Mutations in a minibinder against a bacterial nucleotidyltransferase family protein

The binder covered a patch of helices and loops on a bacterial nucleotidyltransferase family protein, where an exposed phenylalanine lay among charged side chains, prolines and glycines. All complex structures were predicted, and effects on binding were judged from those models rather than measured.

Target sequence: MKDMAAFARLVDALRPWLENLVVVGGWSHRLHRFHPLANPPAYLPLMTRDADVAFSEKASLGGDIGEALRLAGFREDFSSEHTPPIVQYQLGREGGFYAEFLAPLRGSRHRRDGSPDATIERAGITAQKLRYMELLLTIPWVVRLGNEVGVELEPPTEVAIANPVSFIAQKLLIRNERRPEKRAQDALYVHDTIELFGGNLAALREIWRGGIAPPLPAKTARTIEALCEEQFGAVTDVIRAAARIPQDRVIRPERMQQVCAFGLEQIFGIDQAALRQDVAG

Starting binder, 64 residues: DYERWKKMPREELKEELVKMLKALFIRYRGENPPREELEKKADEAIEESKKEGVPFQIQLAKRL

Here is the predicted structure of the unmutated complex.
């Protein structure tokens, strides 16, 4: 099954709950190109089989999402020892499109009985609990999907997605928790997001300063700023690996590093006003 | 500014990009390359931006 058609079927099944759901991860990046601030480049977005769908653990989700997904042709695939187990909602043949549900992980990471606080049940589905998901739920962007953008949805449907500032910030924060191949993939997502919005970095900075940073703990906001330099201040093995991922373009690692260092400073840096004056002059 | 720059005649655009690239070199490298080098990089940035659809600012950053 083609991935856009599978994603459209997911969205169609989730219609009763869409106001409480936010698409995150690779599919949110793929959908960023439909936002007016994007300048879509000639290369294709990085593809992913999985659609990650997040909700607030505080949301009161009614009904039965699991039943809606089963009626739409999704089946459950259990893949962990957690209680409840991690669930992938598969569509089509094995190795094809699947959805995962995500919720925020609270600070302790453990339940009262000492077991990991890794999953939660809501509305007939099981969500994996991950750190920093609340960041992705902050100021979600909305894109309108339908035939006009090549998505088979009737009627056209508004879908909430993680904004690109929260998307980048979360990738920075989770780096040390990722396996090496995922670290490289995340670095590429940061690079590609900066290029996608490269004509509107000032608007992204306003979202950071006015919307995303203020509700964060001050230490977390400072950590995000520091991670920009830590992860992209020099050419690293993570950057070299990220530059090798695309098959449809050539990325030199030093150029990737320079793009990311520039873009991250424009979005998260303290001294934006001074740089803008120099460039404009 | 990117939308404005896309509409400029090439010579005016190149002059704006040379100014921006000079500021970027000073800020990020502590360098002030010769104008001939800045002009060459600005020309490359214009051509690659047209090919890839990536904004001029990003193309300049690639050439630091």
């Amino acid at each position: 099954m083609k991935d856009m058609a599978a994603f459209a079927r997911l969205v169609d099944a989730l219609r009763p709950w869409l106001e409480n759901l936010v698409v995150v991860g690779g599919w949110s990046h793929r959908l960023h190109r439909f936002h007016p601030l994007a300048n879509p480049p000639a290369y294709l977005p990085l593809m992913t089989r999985d659609a990650d769908v997040a909700f607030s653990e505080k949301a009161s989700l009614g009904g039965d999402i699991g039943e809606a997904l089963r009626l739409a042709g999704f089946r459950e695939d259990f893949s962990s020892e957690h209680t409840p187990p991690i669930v992938q909602y598969q569509l089509g043949r094995e190795g094809g499109f699947y959805a995962e549900f995500l919720a925020p992980l609270r600070g302790s990471r453990h339940r009262r009985d000492g077991s990991p606080d890794a999953t939660i049940e809501r509305a007939g589905i099981t969500a994996q609990k991950l750190r920093y998901m609340e960041l992705l739920l902050t100021i979600p962007w909305v894109v309108r999907l339908g035939n006009e953008v090549g998505v088979e949805l009737e009627p056209p449907t508004e879908v909430a997605i993680a904004n690109p500032v929260s998307f980048i910030a979360q990738k920075l924060l989770i780096r040390n928790e990722r396996r090496p191949e995922k670290r490289a993939q995340d670095a590429l997502y940061v690079h590609d997001t900066i290029e996608l919005f490269g004509g509107n970095l000032a608007a992204l900075r306003e979202i950071w300063r006015g919307g995303i940073a203020p509700p964060l703990p001050a230490k977390t906001a400072r950590t995000i700023e520091a991670l920009c330099e830590e992860q992209f201040g020099a050419v690293t093995d993570v950057i070299r690996a990220a530059a090798r991922i695309p098959q449809d373009r050539v990325i030199r690692p030093e150029r990737m590093q320079q793009v990311c260092a520039f873009g991250l400073e424009q979005i998260f840096g303290i001294d934006q006003a001074a740089l803008r004056q120099d460039v404009a002059g | 500014d990117y939308e404005r720059w896309k509409k400029m005649p090439r010579e005016e655009l190149k002059e704006e990009l040379v100014k921006m690239l000079k500021a970027l070199f000073i800020r990020y490298r502590g360098e002030n390359p010769p104008r001939e080098e800045l002009e060459k990089k600005a020309d490359e940035a214009i051509e690659e931006s047209k090919k890839e659809g990536v904004p001029f600012q990003i193309q300049l950053a690639k050439r630091l």

The first mutant was Y2D, in the binder's first helix, where Tyr2 rested against the target's Asn39 and Gly199. The predicted hold on the target became far looser. No reliable pose emerged, perhaps because a short, charged aspartate could not cover these loops as the ring had.

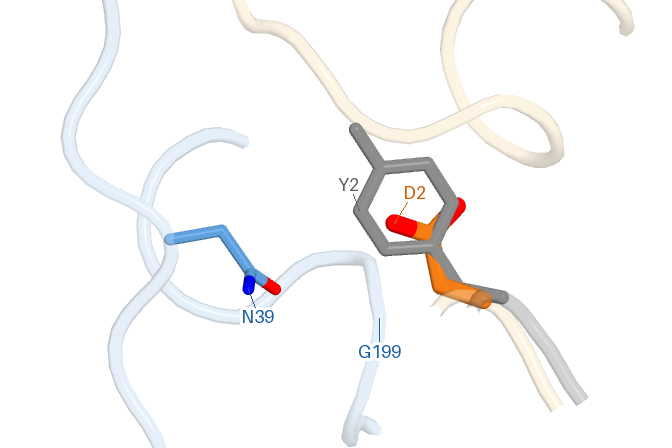
Y2D beside the target's Asn39 and Gly199, with the old side chain gray, the new one orange and target residues blue. The close-ups each come from a single predicted structure, whose polar contacts are dashed; the text goes by what most predictions agree on, which may be fewer bonds.

Y2F removed only the hydroxyl from that same ring. It was predicted to come out behind the starting design. Phe2 kept both contacts, and binder Glu3 gained a hydrogen bond to target Asn39, so the contacts did not explain the decline.

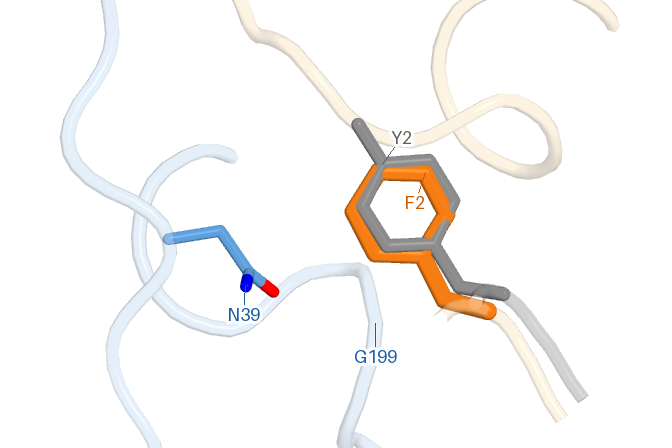
Y2F with the target's Asn39 and Gly199.

L24D/L64Q changed Leu24, which lay against target Phe262 from the second helix, and the terminal Leu64, which grazed target Gln258. The pair made for a far worse predicted binder. The complex could not be modelled reliably. A charge beside Phe262 was a plausible cause, though neither mutation was tested alone.

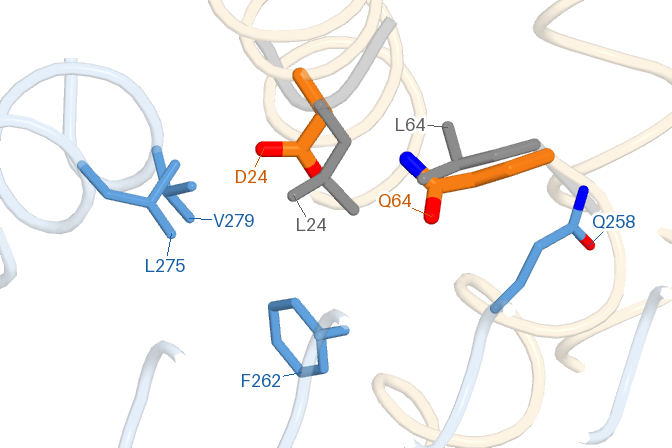
L24D/L64Q laid onto the earlier pose, with the target's Gln258, Phe262, Leu275 and Val279.

M20Q/Q57M replaced Met20, which touched target Val279 from the second helix, and Gln57, which met target Phe262 from the fourth. The modelled hold tightened, and both mutations were carried forward. Gln20 had no consistent target contact, while Met57 stayed against Phe262. Methionine may have suited the aromatic ring better than a polar amide, but the credit could not be divided.

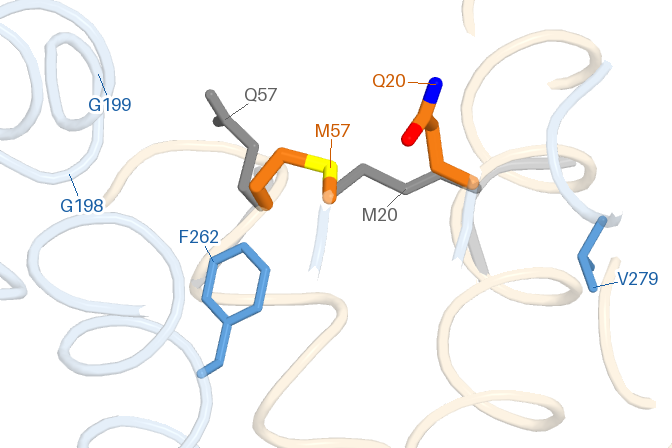
M20Q/Q57M with the target's Gly198, Gly199, Phe262 and Val279.

R27L removed a second-helix arginine that formed a salt bridge with target Glu265. The mutant was predicted to fall far behind the best design so far. It had no dependable pose, which suggested that the charge pair helped to anchor the helix.

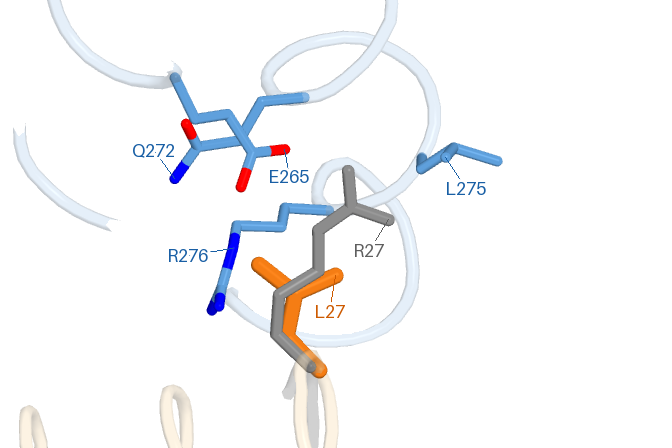
R27L laid onto the earlier pose, with the target's Glu265, Gln272, Leu275 and Arg276.

V54I/M57E altered Val54, a loop residue against target Glu195, and Met57, against target Phe262. The result was a worse predicted binder. Ile54 kept the Glu195 contact, but Glu57 only brushed Gly198, Gly199 and Phe262. The likelier problem was a carboxylate replacing nonpolar cover on the ring.

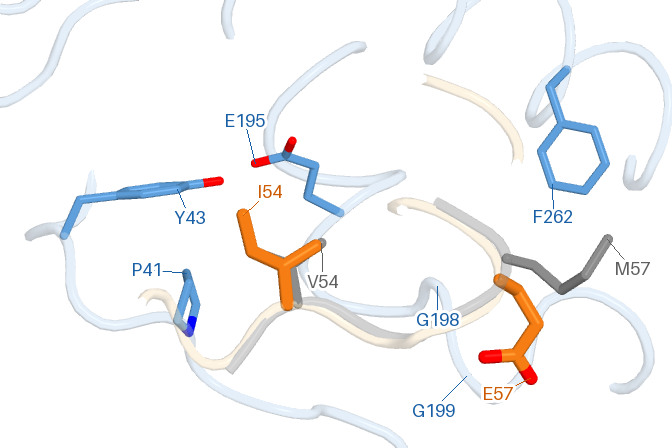
V54I/M57E with the target's Pro41, Glu195, Gly198, Gly199 and Phe262.

R29K/V54I paired the same change at Val54 with one at Arg29, a second-helix residue that grazed target Gln258. The predicted hold grew tighter, and both mutations were kept. Lys29 and Ile54 touched the same partners as their predecessors, leaving the gain unexplained. Ile54 was evidently acceptable, however, which pointed further to Glu57 as the trouble in the previous mutant.

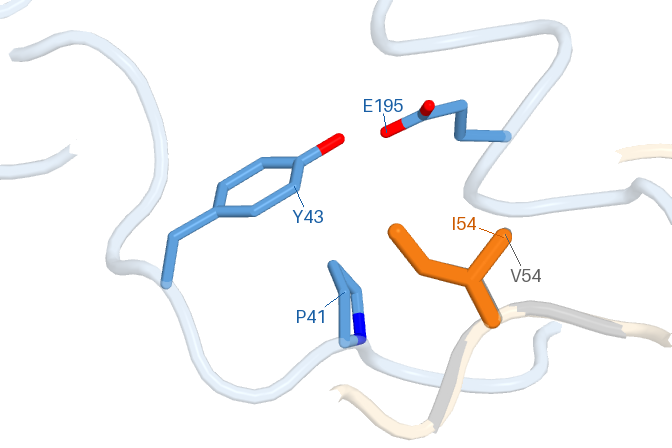
The V54I site with the target's Pro41, Tyr43 and Glu195.

K29T shortened the lysine that just reached target Gln258. It was expected to trail the best design so far. Thr29 made no lasting target contact. Lost reach or charge may have mattered, as may threonine's poorer fit in a helix.

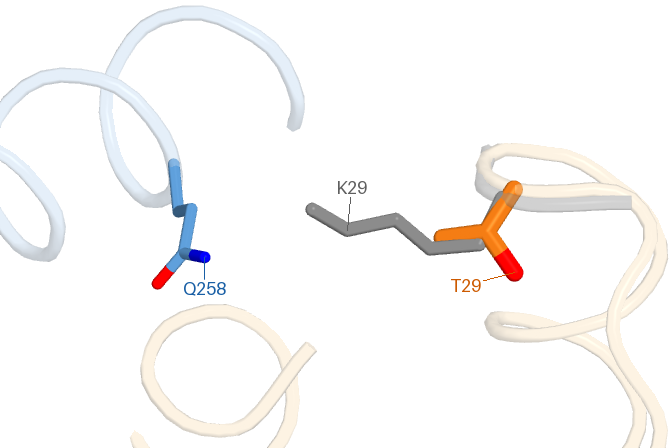
K29T with the target's Gln258.

L64Y replaced the terminal leucine, which made only glancing contact with target Gln258. It made for a better predicted binder and was carried forward. Tyr64 lay against Gln258 and hydrogen-bonded to its backbone, and binder Ala61 gained a backbone hydrogen bond to that residue too. Binder Ile54 shifted from Glu195 to Pro41, while binder Arg27 gained contact with Leu275 and no longer sat near the like-charged Arg276. Offering both a broad ring and a polar group, tyrosine probably secured the chain end and helped the binder settle.

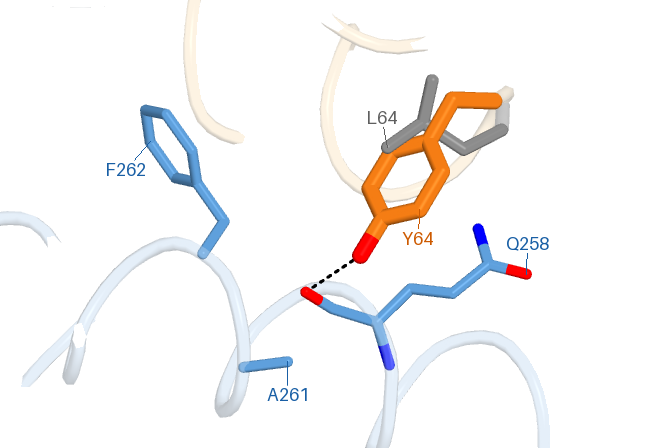
L64Y with the target's Gln258, Ala261 and Phe262.

I54L/A61V changed Ile54, against target Pro41, and Ala61, which sat in the fourth helix against target Val259 and Phe262 and hydrogen-bonded to Gln258. The computed hold became far looser. Leu54 touched Pro41 and Glu195, and Val61 touched Gln258, Val259 and Phe262. However, the hydrogen bonds from binder residues 61, 62 and 64 to Gln258 vanished, as did contact between binder Ile58 and Phe262. Valine may have wedged the helix away, although Leu54 could have contributed.

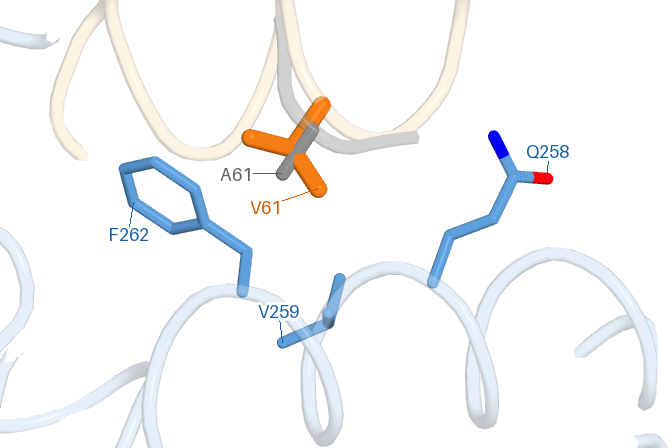
The A61V site with the target's Gln258, Val259 and Phe262.

G53F/P55Y changed the loop before the fourth helix, where Gly53 skimmed target Asn39, Pro40 and Pro41, and Pro55 nestled against Asn39, Gly198 and Gly199. The mutant was predicted to finish far behind the best design so far. No trustworthy pose was found. The large rings may have crowded the target or disrupted a turn shaped by glycine and proline.

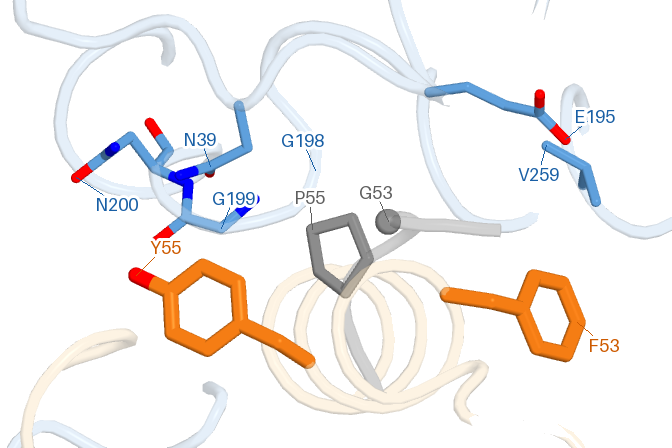
G53F/P55Y laid onto the earlier pose, with the target's Asn39, Glu195, Gly198 and Gly199.

K51Y/E52I altered the end of the third helix, where Lys51 lightly touched target Ala42 and Glu52 formed a backbone-to-backbone hydrogen bond with it. This gave a far worse predicted binder. Its placement was uncertain. Isoleucine has the same backbone groups, so any harm to that bond was presumably indirect, perhaps through a distorted helix end.

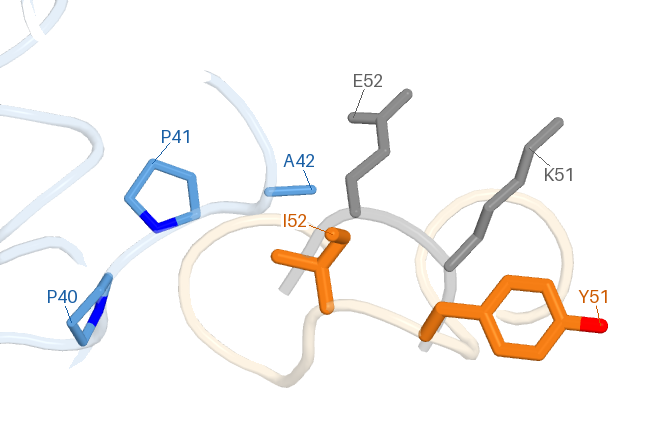
K51Y/E52I laid onto the earlier pose, with the target's Pro40, Pro41 and Ala42.

G53L changed only the glycine that skimmed target residues Asn39 to Pro41. The predicted hold loosened greatly. Again there was no reliable pose. Bulk here was thus enough to upset the model, probably for lack of room or because the turn needed glycine's backbone freedom.

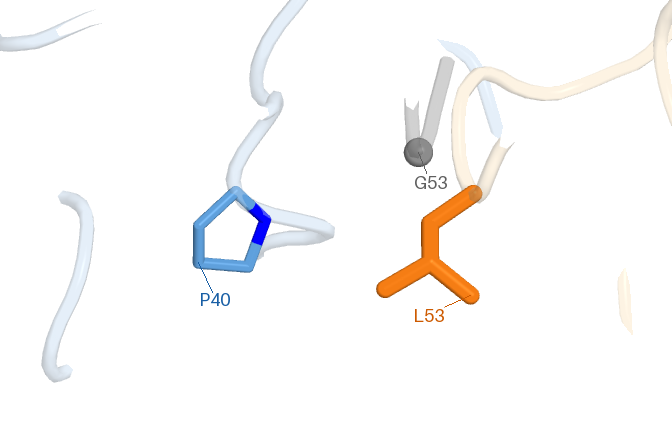
G53L with the target's Pro40.

Y2R put a long, positive side chain in place of the ring against target Asn39 and Gly199. It was predicted to land far behind the best design so far. Arg2 kept the Gly199 contact but lost Asn39, suggesting that a flexible chain spanned the two loops less well than a ring.

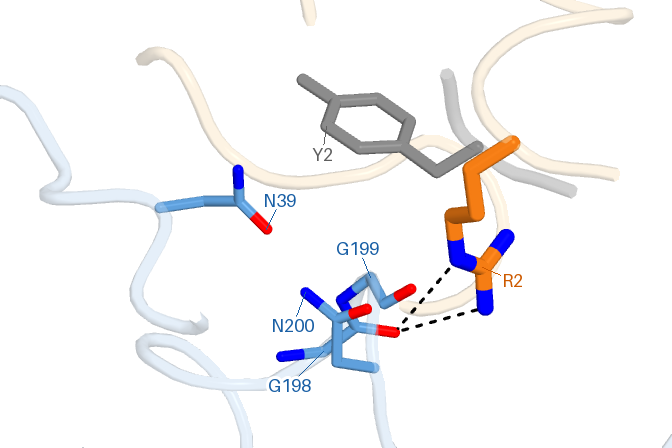
Y2R with the target's Asn39, Gly198, Gly199 and Asn200.

A61I enlarged the alanine that faced target Val259 and Phe262 and hydrogen-bonded to Gln258. It made for a far worse predicted binder. Ile61 kept those contacts and added packing against Gln258, but binder Leu24 and Tyr28 lost Phe262, and Ile54 lost Pro41. As suspected for valine, the branched side chain seemed to prop the surfaces apart.

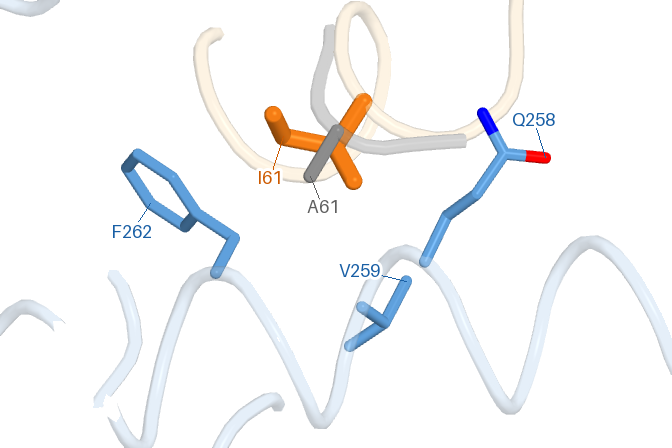
A61I with the target's Gln258, Val259 and Phe262.

Y2E/R63Y changed Tyr2, against target Asn39 and Gly199, and Arg63, which grazed target Arg255 and Gln258 from the fourth helix. The modelled hold was looser. Tyr63 lay against Arg255, but Glu2 only brushed Gly199. Binder Ile54 lost Pro41, Pro55 lost Asn39, and Ala61 lost its hydrogen bond to Gln258. Losing Tyr2 was the likely cause, given the other mutants at that position, and the separate effect of Tyr63 remained unknown.

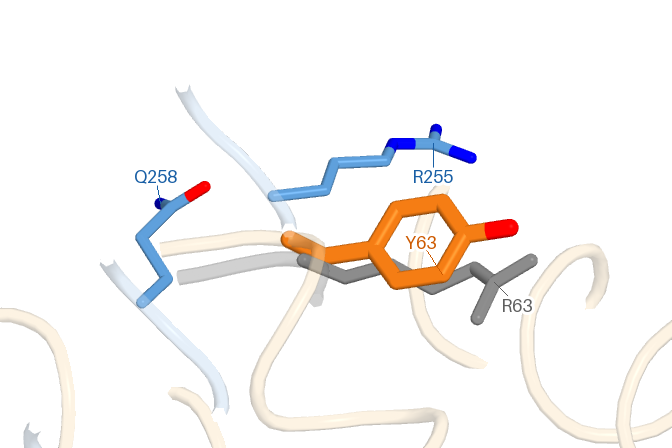
The R63Y site with the target's Arg255 and Gln258.

The best design overall carried M20Q/R29K/V54I/Q57M/L64Y. It was predicted to bind far better than the start, with a confidently modelled interface.

Final binder: DYERWKKMPREELKEELVKQLKALFIRYKGENPPREELEKKADEAIEESKKEGIPFMIQLAKRY

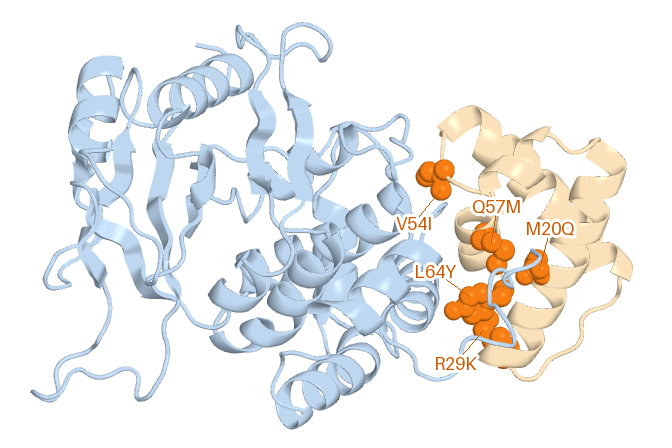
The final complex, with the target pale blue, the binder pale orange and side chains that differ from the start as orange spheres.

The predictions favored nonpolar cover around the target's Phe262, supplied by binder Leu24, Tyr28, Met57, Ile58 and a small Ala61. Polar contacts bordered this core: binder Arg27 and Tyr28 met target Glu265, Lys62 paired with Glu195, and Tyr64 and the backbone at positions 61 and 62 held Gln258. At the edge, binder position 29 did better with lysine than threonine. Against the target's loops, the models favored Tyr2 and Pro55 over Asn39 and Gly199, Ile54 beside Pro41, and a compact turn through Gly53 next to the backbone bond from Glu52 to Ala42. They argued against acidic residues facing Phe262, loss of the Arg27 charge, bulk at binder positions 53 and 61, and every replacement tried for Tyr2.